Substitutions in a minibinder against the quinol monooxygenase YgiN

The target is the quinol monooxygenase YgiN from Lachnospiraceae, possibly just one domain of the protein. The site is a helical surface together with the strand and loop residues beside it, and a 92-residue minibinder lays its sheet across them.

Target sequence: MLKVVAKLTVKKDKIEEFKKTAEELIKKSNAEEQNIFYTLNQSVEDEQKFAFIECWKDSDALKAHEASEHFTKIFPMLGELAEISAPVELYNEVEY

Starting binder sequence: REEVVRMIEEVAEEVVEENPGYVVVTRNDGFAMIHFYPDEDDLSIPVAAAFVFFKRDHVNIYLLTKSGELVQARVDSDDREGIKRVLERALE

Co-folded model of the target and the binder:
Amino acid sequence: MLKVVAKLTVKKDKIEEFKKTAEELIKKSNAEEQNIFYTLNQSVEDEQKFAFIECWKDSDALKAHEASEHFTKIFPMLGELAEISAPVELYNEVEY
Amino acid sequence: REEVVRMIEEVAEEVVEENPGYVVVTRNDGFAMIHFYPDEDDLSIPVAAAFVFFKRDHVNIYLLTKSGELVQARVDSDDREGIKRVLERALE
């Protein structure tokens, strides 16, 4: 399983708009067959800092997500409200 | 920023001309999404995807390659060959 961590800084006066705009992306991404989970998380230390934390079956699932209608529609709208604030990270799950 | 967008489109087309494939570029004022496919007959799942964020004097590129590697680069907006070298890795 492939984990994604994407950290963002949201413009101060756009936090509620960002959360509202992201709602459809979260719902439809969680509905993708090859998605395990798709969450948006706000930092407890800085209200402007957020992270998408995601889990996909594999990289093909992630590539399909990135070409989906909900991603290609909504991601540009989020880009008006926020910017990526750290390198995006991918993790393979360690099985136990 | 229109000039950078045109250059990105041209570079993406060059990548698939030199390494047979097909690209779809989706863009707005702030970024471009580039989806790479094996050919134009089946656009269901890309083999690679790139996201190019336009900044004042540079671009930030996030590329998930064919092999599943994540490439992240910052390249000067006027460094066409630098941008092409990053995007060529899509098919690795």

All structures and binding effects described here are predicted by computation, and none has been measured.

In the starting model, the binder's second and third strands cover the target's helical residues from Lys63 to Pro76, while its fourth and fifth reach toward target Ile84, Val88 and Leu90. Each mutant is made from the current lead and compared with it, beginning with this design.

The first substitution is Gln72→Phe, on the binder's fifth strand. The glutamine lies against target Pro87 and Val88 and hydrogen bonds to the Val88 backbone. The mutant is strongly disfavored by the calculation, which finds no reliable placement for the binder. A rigid ring with no polar group probably fits poorly against this exposed backbone.

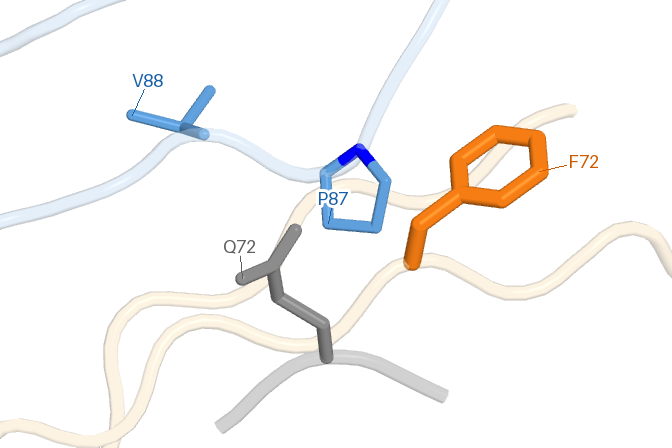
Binder Gln72→Phe beside target Pro87 and Val88, with the old side chain gray, the new one orange and target residues blue. Here and below, any dashes link polar atoms that lie close in one sampled model; a bond that most other predictions lack is treated as absent in the text.

Lys66→Gln changes a binder loop residue whose backbone hydrogen bonds to target Lys63. Predicted binding is essentially unchanged, and the substitution is not kept. The bond persists, as one might expect of a main-chain interaction, and binder Phe51 picks up target Phe75.

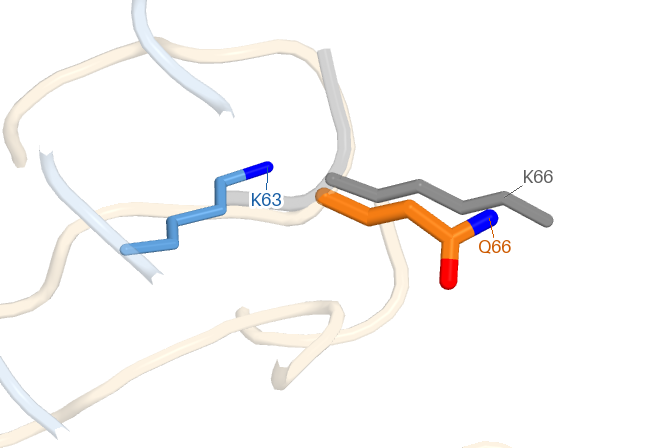
Binder Lys66→Gln beside target Lys63.

On the binder's second strand, Phe31→His replaces a ring that rests on target Phe75 and Pro76. This mutant is expected to be a much weaker binder. It has no dependable docking arrangement, which suggests that the starting interface needs this nonpolar contact and cannot make do with a smaller, more polar ring.

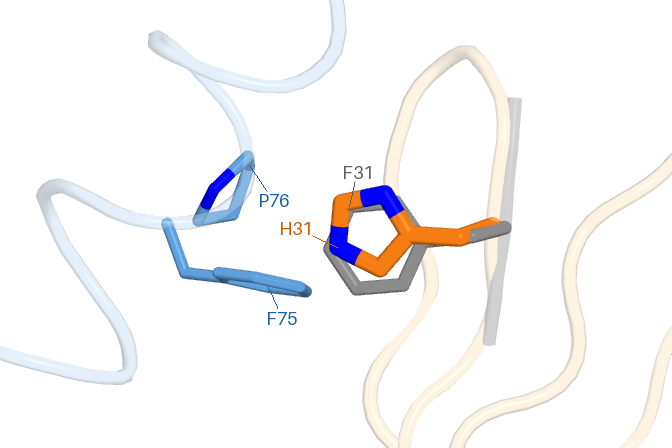
Binder Phe31→His, laid onto the earlier design's pose, with target Phe75 and Pro76.

His35→Phe/Ala49→Ser alters the binder's second and third strands. The histidine touches target Glu66 and Ala67 and hydrogen bonds to the Glu66 backbone, while the alanine only grazes Glu66. The pair is favored by the calculation and becomes the current lead. Phe35 gives up the hydrogen bond but keeps the packing and extends it to target Thr72, and the Ser49 hydroxyl bonds to Glu66. Binder Met33 loses target Phe71. Wider nonpolar coverage and a new partner for the glutamate could both help, though this mutant cannot separate them.

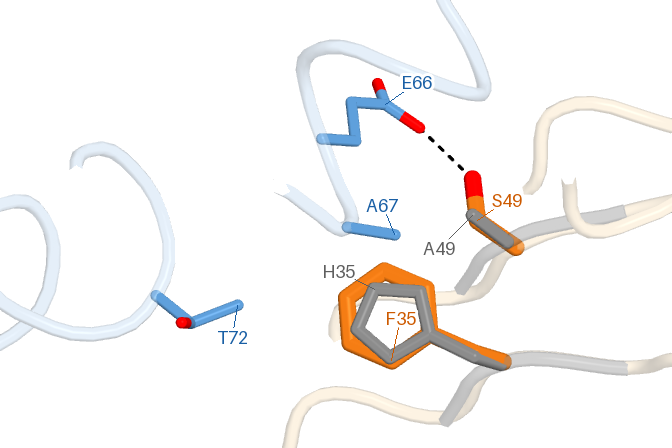
Binder His35→Phe/Ala49→Ser with target Glu66, Ala67 and Thr72.

Leu70→Asp puts a charge on the binder's fifth strand, where leucine meets target Val88 and Leu90. The calculation is indifferent, so the leucine stays. Aspartate retains only Leu90. Elsewhere, binder Ile45 gains target Asp60, binder Lys55 loses its salt bridge to target Glu83, and binder Tyr62 leaves target Ile84. A large hydrophobic side chain seems unnecessary here.

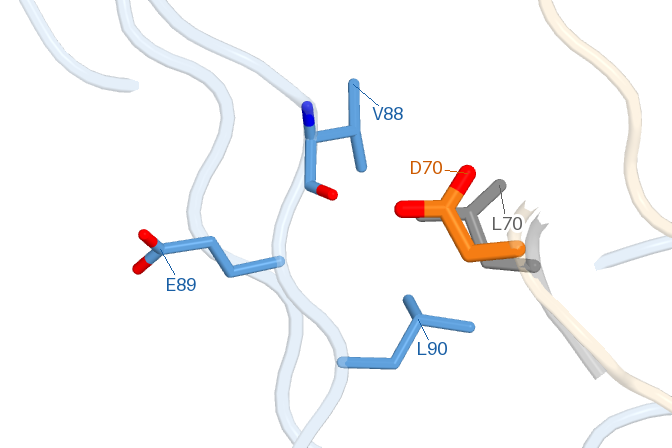
Binder Leu70→Asp near target Val88, Glu89 and Leu90.

Next comes Leu64→Arg on the binder's fourth strand, where the leucine sits against target Leu62 and Lys63. The calculation disfavors it heavily, and no convincing complex emerges. A long, positively charged side chain is probably hard to accommodate on this patch, particularly beside a lysine.

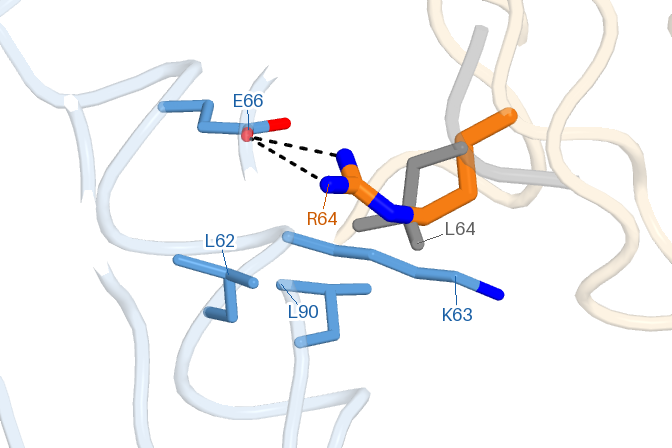
Binder Leu64→Arg with target Leu62, Lys63, Glu66 and Leu90.

Met33→Asn changes a second-strand binder residue that spans target Thr72 and Pro76. A far weaker binder is expected, and the model no longer settles on a trustworthy pose. Asparagine is shorter and more polar than methionine, so it may leave a gap while burying an amide with no partner.

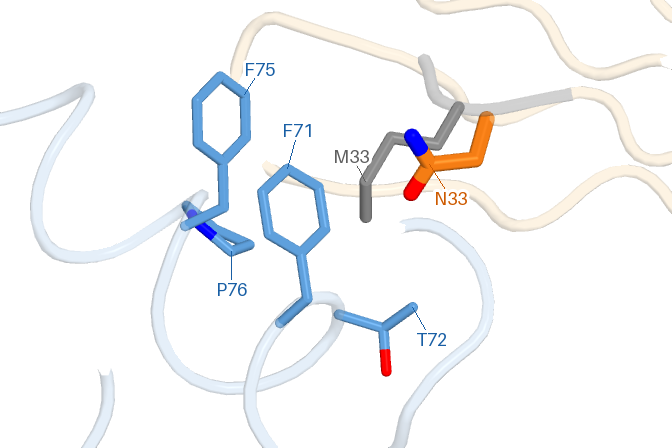
Binder Met33→Asn with target Phe71, Thr72, Phe75 and Pro76.

Lys66→Leu returns to the binder loop that bonds through its main chain to target Lys63. The calculation shows no real preference, and lysine is retained. Leucine makes the same backbone bond. With charged, polar and nonpolar residues faring alike, the side chain appears to matter little.

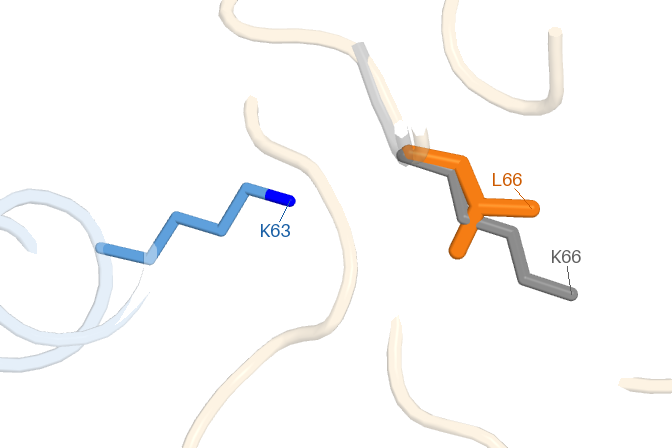
Binder Lys66→Leu beside target Lys63.

Phe35→Met exchanges the binder ring covering target Glu66, Ala67 and Thr72 for a flexible chain. The mutant is expected to be a weaker binder. Methionine holds Glu66 and Ala67 but misses Thr72. Since binder Ser49 is present in both designs, this comparison points to a contribution from the ring itself, plausibly through its broad, flat surface.

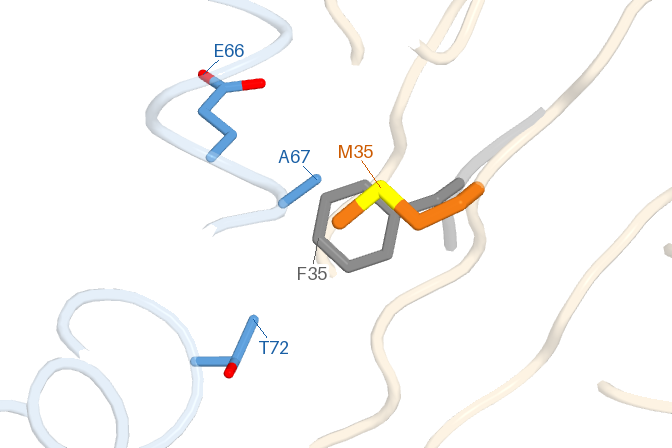
Binder Phe35→Met with target Glu66, Ala67 and Thr72.

Leu70→Ala shortens the binder side chain facing target Val88 and Leu90. This one is favored by the calculation and is carried forward. The methyl group still reaches both residues, although binder Gln72 loses its hydrogen bond to the Val88 backbone. Less bulk may let the strand sit more comfortably, a benefit that aspartate's charge could have offset earlier.

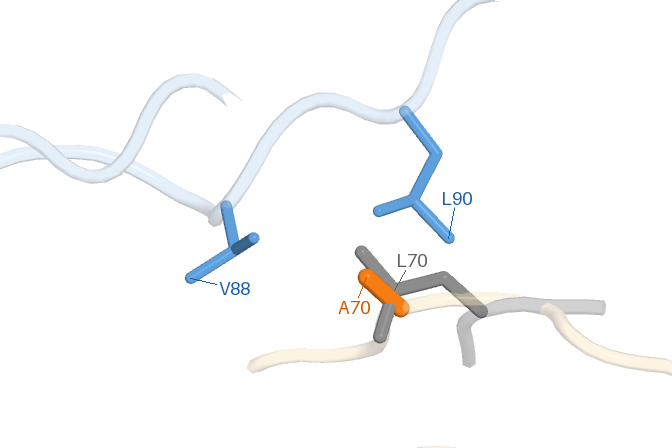
Binder Leu70→Ala with target Val88 and Leu90.

Phe31→His is now made in a binder carrying Phe35, Ser49 and Ala70, with the old ring still on target Phe75 and Pro76. Predicted binding stays about level, and the current lead stands. Histidine touches only Pro76, which binder Phe53 gains and binder Met33 loses, while binder Gln72 leaves target Pro87. The contrast with the starting design suggests that the intervening substitutions have made the interface less dependent on this phenylalanine.

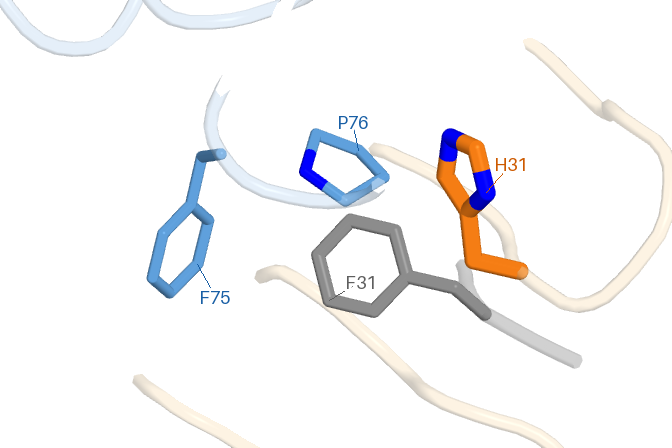
Binder Phe31→His with target Phe75 and Pro76.

Phe31→Gly/Met33→Leu changes two neighbors on the binder's second strand, the first contacting target Phe75 and Pro76, the second Thr72 and Pro76. The pair is neither favored nor disfavored and is not adopted. Glycine makes no lasting contact, leucine keeps Thr72, and binder Asn28 now meets Pro76. Binder Gln72 again loses target Pro87. The ring looks dispensable in this background, and leucine may preserve nonpolar packing that asparagine could not.

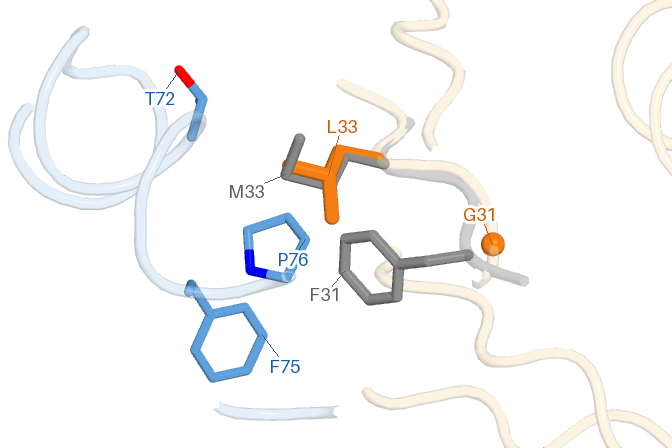
Binder Phe31→Gly/Met33→Leu with target Thr72, Phe75 and Pro76.

Gly68→Val adds a side chain on the binder's fifth strand, where glycine just brushes target Ser59, Lys63 and Leu90. The mutant is expected to be a stronger binder and takes over as the current lead. Valine settles against Ser59, and binder Phe53 reaches target Gly79. In exchange, binder Thr65 loses its backbone bond to Lys63, and binder Met33 and Gln72 lose target Pro76 and Pro87, respectively. Valine may fill a small gap, and its branched side chain generally suits a strand better than glycine does.

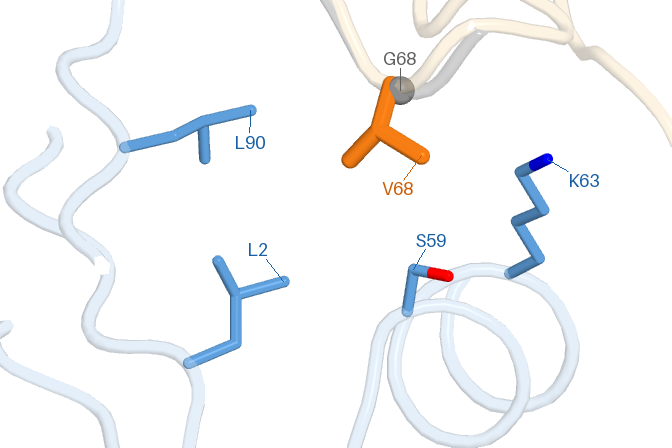
Binder Gly68→Val with target Leu2, Ser59, Lys63 and Leu90.

Thr65→Tyr alters a fourth-strand binder residue that now has only a glancing contact with target Lys63. It is sharply disfavored by the calculation. Tyrosine finds no stable partner, binder Leu64 loses target Lys63 and Glu66, and binder Phe53 loses target Gly79. The effect seems indirect, perhaps a disturbance of the strand that positions Leu64.

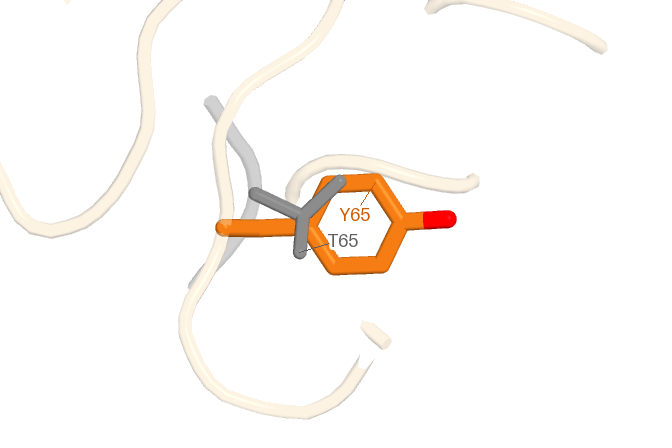
Binder Thr65→Tyr, with no target residue close enough to be drawn.

With Leu64→Glu, an acid replaces the binder leucine now nestled among target Leu62, Lys63 and Glu66. Weaker binding is predicted. The new carboxylate lies near that of target Glu66, where repulsion is likely, and regained contacts elsewhere, including the salt bridge from binder Lys55 to target Glu83, do not compensate. Taken with the arginine result, this suggests a position that wants a neutral, nonpolar side chain.

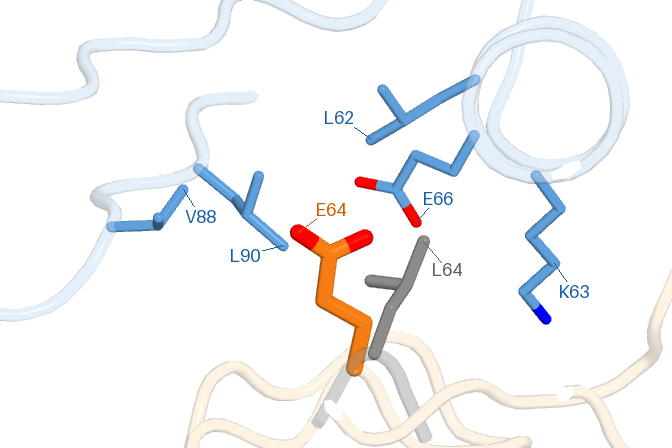
Binder Leu64→Glu with target Leu62, Lys63, Glu66, Val88 and Leu90.

Ile45→Tyr/Gln72→Leu combines a binder loop change with one on the fifth strand. The isoleucine contacts target Asp60, Lys63 and Ala64, and the glutamine skims target Ile84, Ala86 and Pro87. The calculation disfavors the pair by a wide margin. The binder shifts on the target, with tyrosine keeping Asp60 and Ala64 but losing Lys63, and leucine resting on Pro87. Either could be responsible, although both mutants with a nonpolar residue at binder position 72 have fared badly.

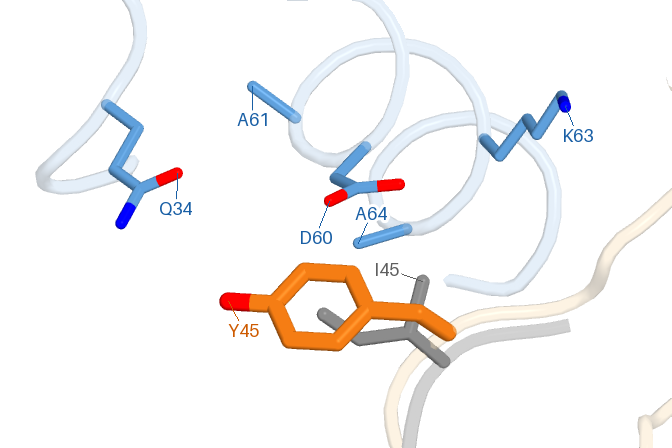
Binder Ile45→Tyr with target Gln34, Asp60, Ala61, Lys63 and Ala64.

In Phe31→His/Glu88→Arg, the binder's phenylalanine starts out touching only target Pro76, and its glutamate, on the second helix, has no persistent target contact. The mutant is expected to be a stronger binder and becomes the current lead. Histidine keeps Pro76, and arginine likewise has no steady partner on the target. Binder Gln72 regains its hydrogen bond to the target Val88 backbone, binder Phe51 trades target Glu66 for Thr72, and binder Phe53 loses target Gly79. Contacts at the substituted positions do not explain the gain, and neither change can be credited alone.

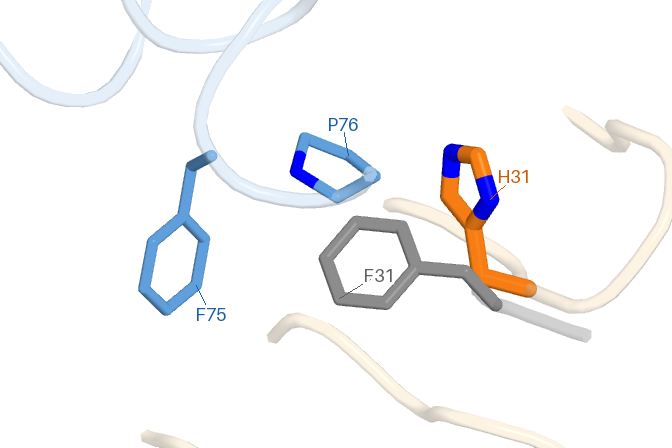
Binder Phe31→His beside target Phe75 and Pro76.

Phe35→Tyr/Val68→Phe enlarges two binder side chains, one lying on target Ala67 and Thr72, the other on target Ser59. A much weaker binder is predicted. Tyrosine touches target Glu66 and Ala67 and bonds to the Glu66 backbone but misses Thr72, much as the original histidine did. Phe68 spreads over target Leu2, Ser59, Leu62, Lys63 and Leu90. Among other rearrangements, binder Ile45, Phe51 and Leu64 lose target Ala64, Thr72 and Lys63, respectively. Added bulk may displace useful packing even as it creates contacts, but the responsibility of each substitution is unresolved.

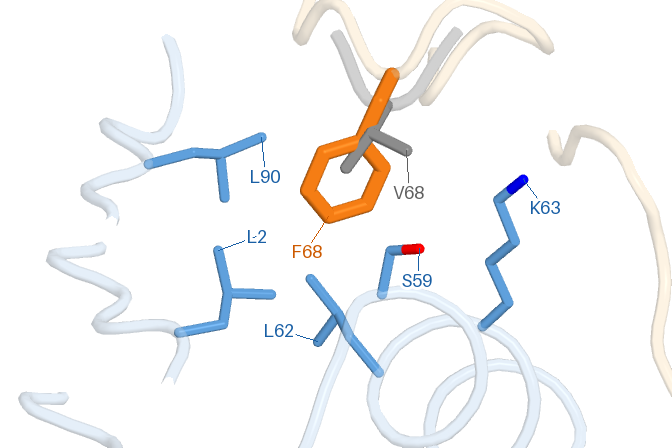
Binder Val68→Phe with target Leu2, Ser59, Leu62, Lys63 and Leu90.

The best design overall carries Phe31→His/His35→Phe/Ala49→Ser/Gly68→Val/Leu70→Ala/Glu88→Arg. It is strongly favored over the start by the calculation, and its interface is modelled with confidence.

Final binder sequence: REEVVRMIEEVAEEVVEENPGYVVVTRNDGHAMIFFYPDEDDLSIPVASAFVFFKRDHVNIYLLTKSVEAVQARVDSDDREGIKRVLRRALE

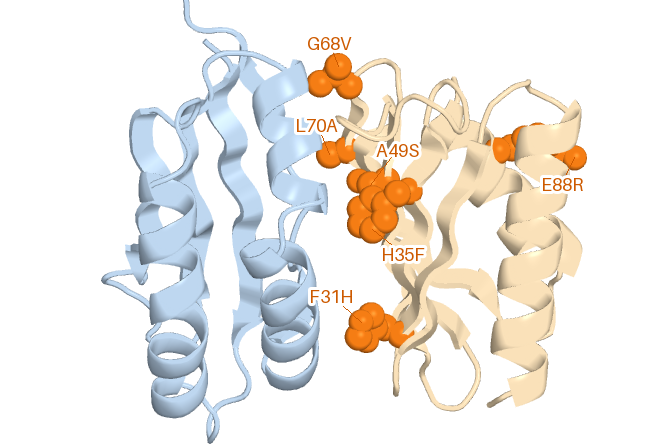
The final complex, with the target pale blue, the binder pale orange and side chains that differ from the start as orange spheres.

For this target, the predictions favor a largely nonpolar sheet face against the helices. Binder Met33, Phe35, Phe51 and Phe53 cover target Ala67, Phe71, Thr72, Phe75 and Pro76, while binder Leu64 sits by target Leu62, Lys63 and Glu66. Phenylalanine is preferred at binder position 35, and a hydrophobic chain at 33 and 64. Polar groups complete the modelled interface: binder Ser49 and Tyr62 bond to target Glu66, the backbones of binder Val47 and Lys66 to target Lys63, and binder Gln72 to the backbone of target Val88.

Along the binder's fifth strand, the predictions favor modest size, with valine at 68 and alanine at 70. Binder position 66 is permissive, and 31 becomes so only after changes elsewhere. The binder substitutions to avoid are either charge at 64, asparagine at 33, and aromatic rings at 65 or 72. Tyrosine at 35 or 45, phenylalanine at 68 and leucine at 72 are also suspect, though each is disfavored only as part of a pair.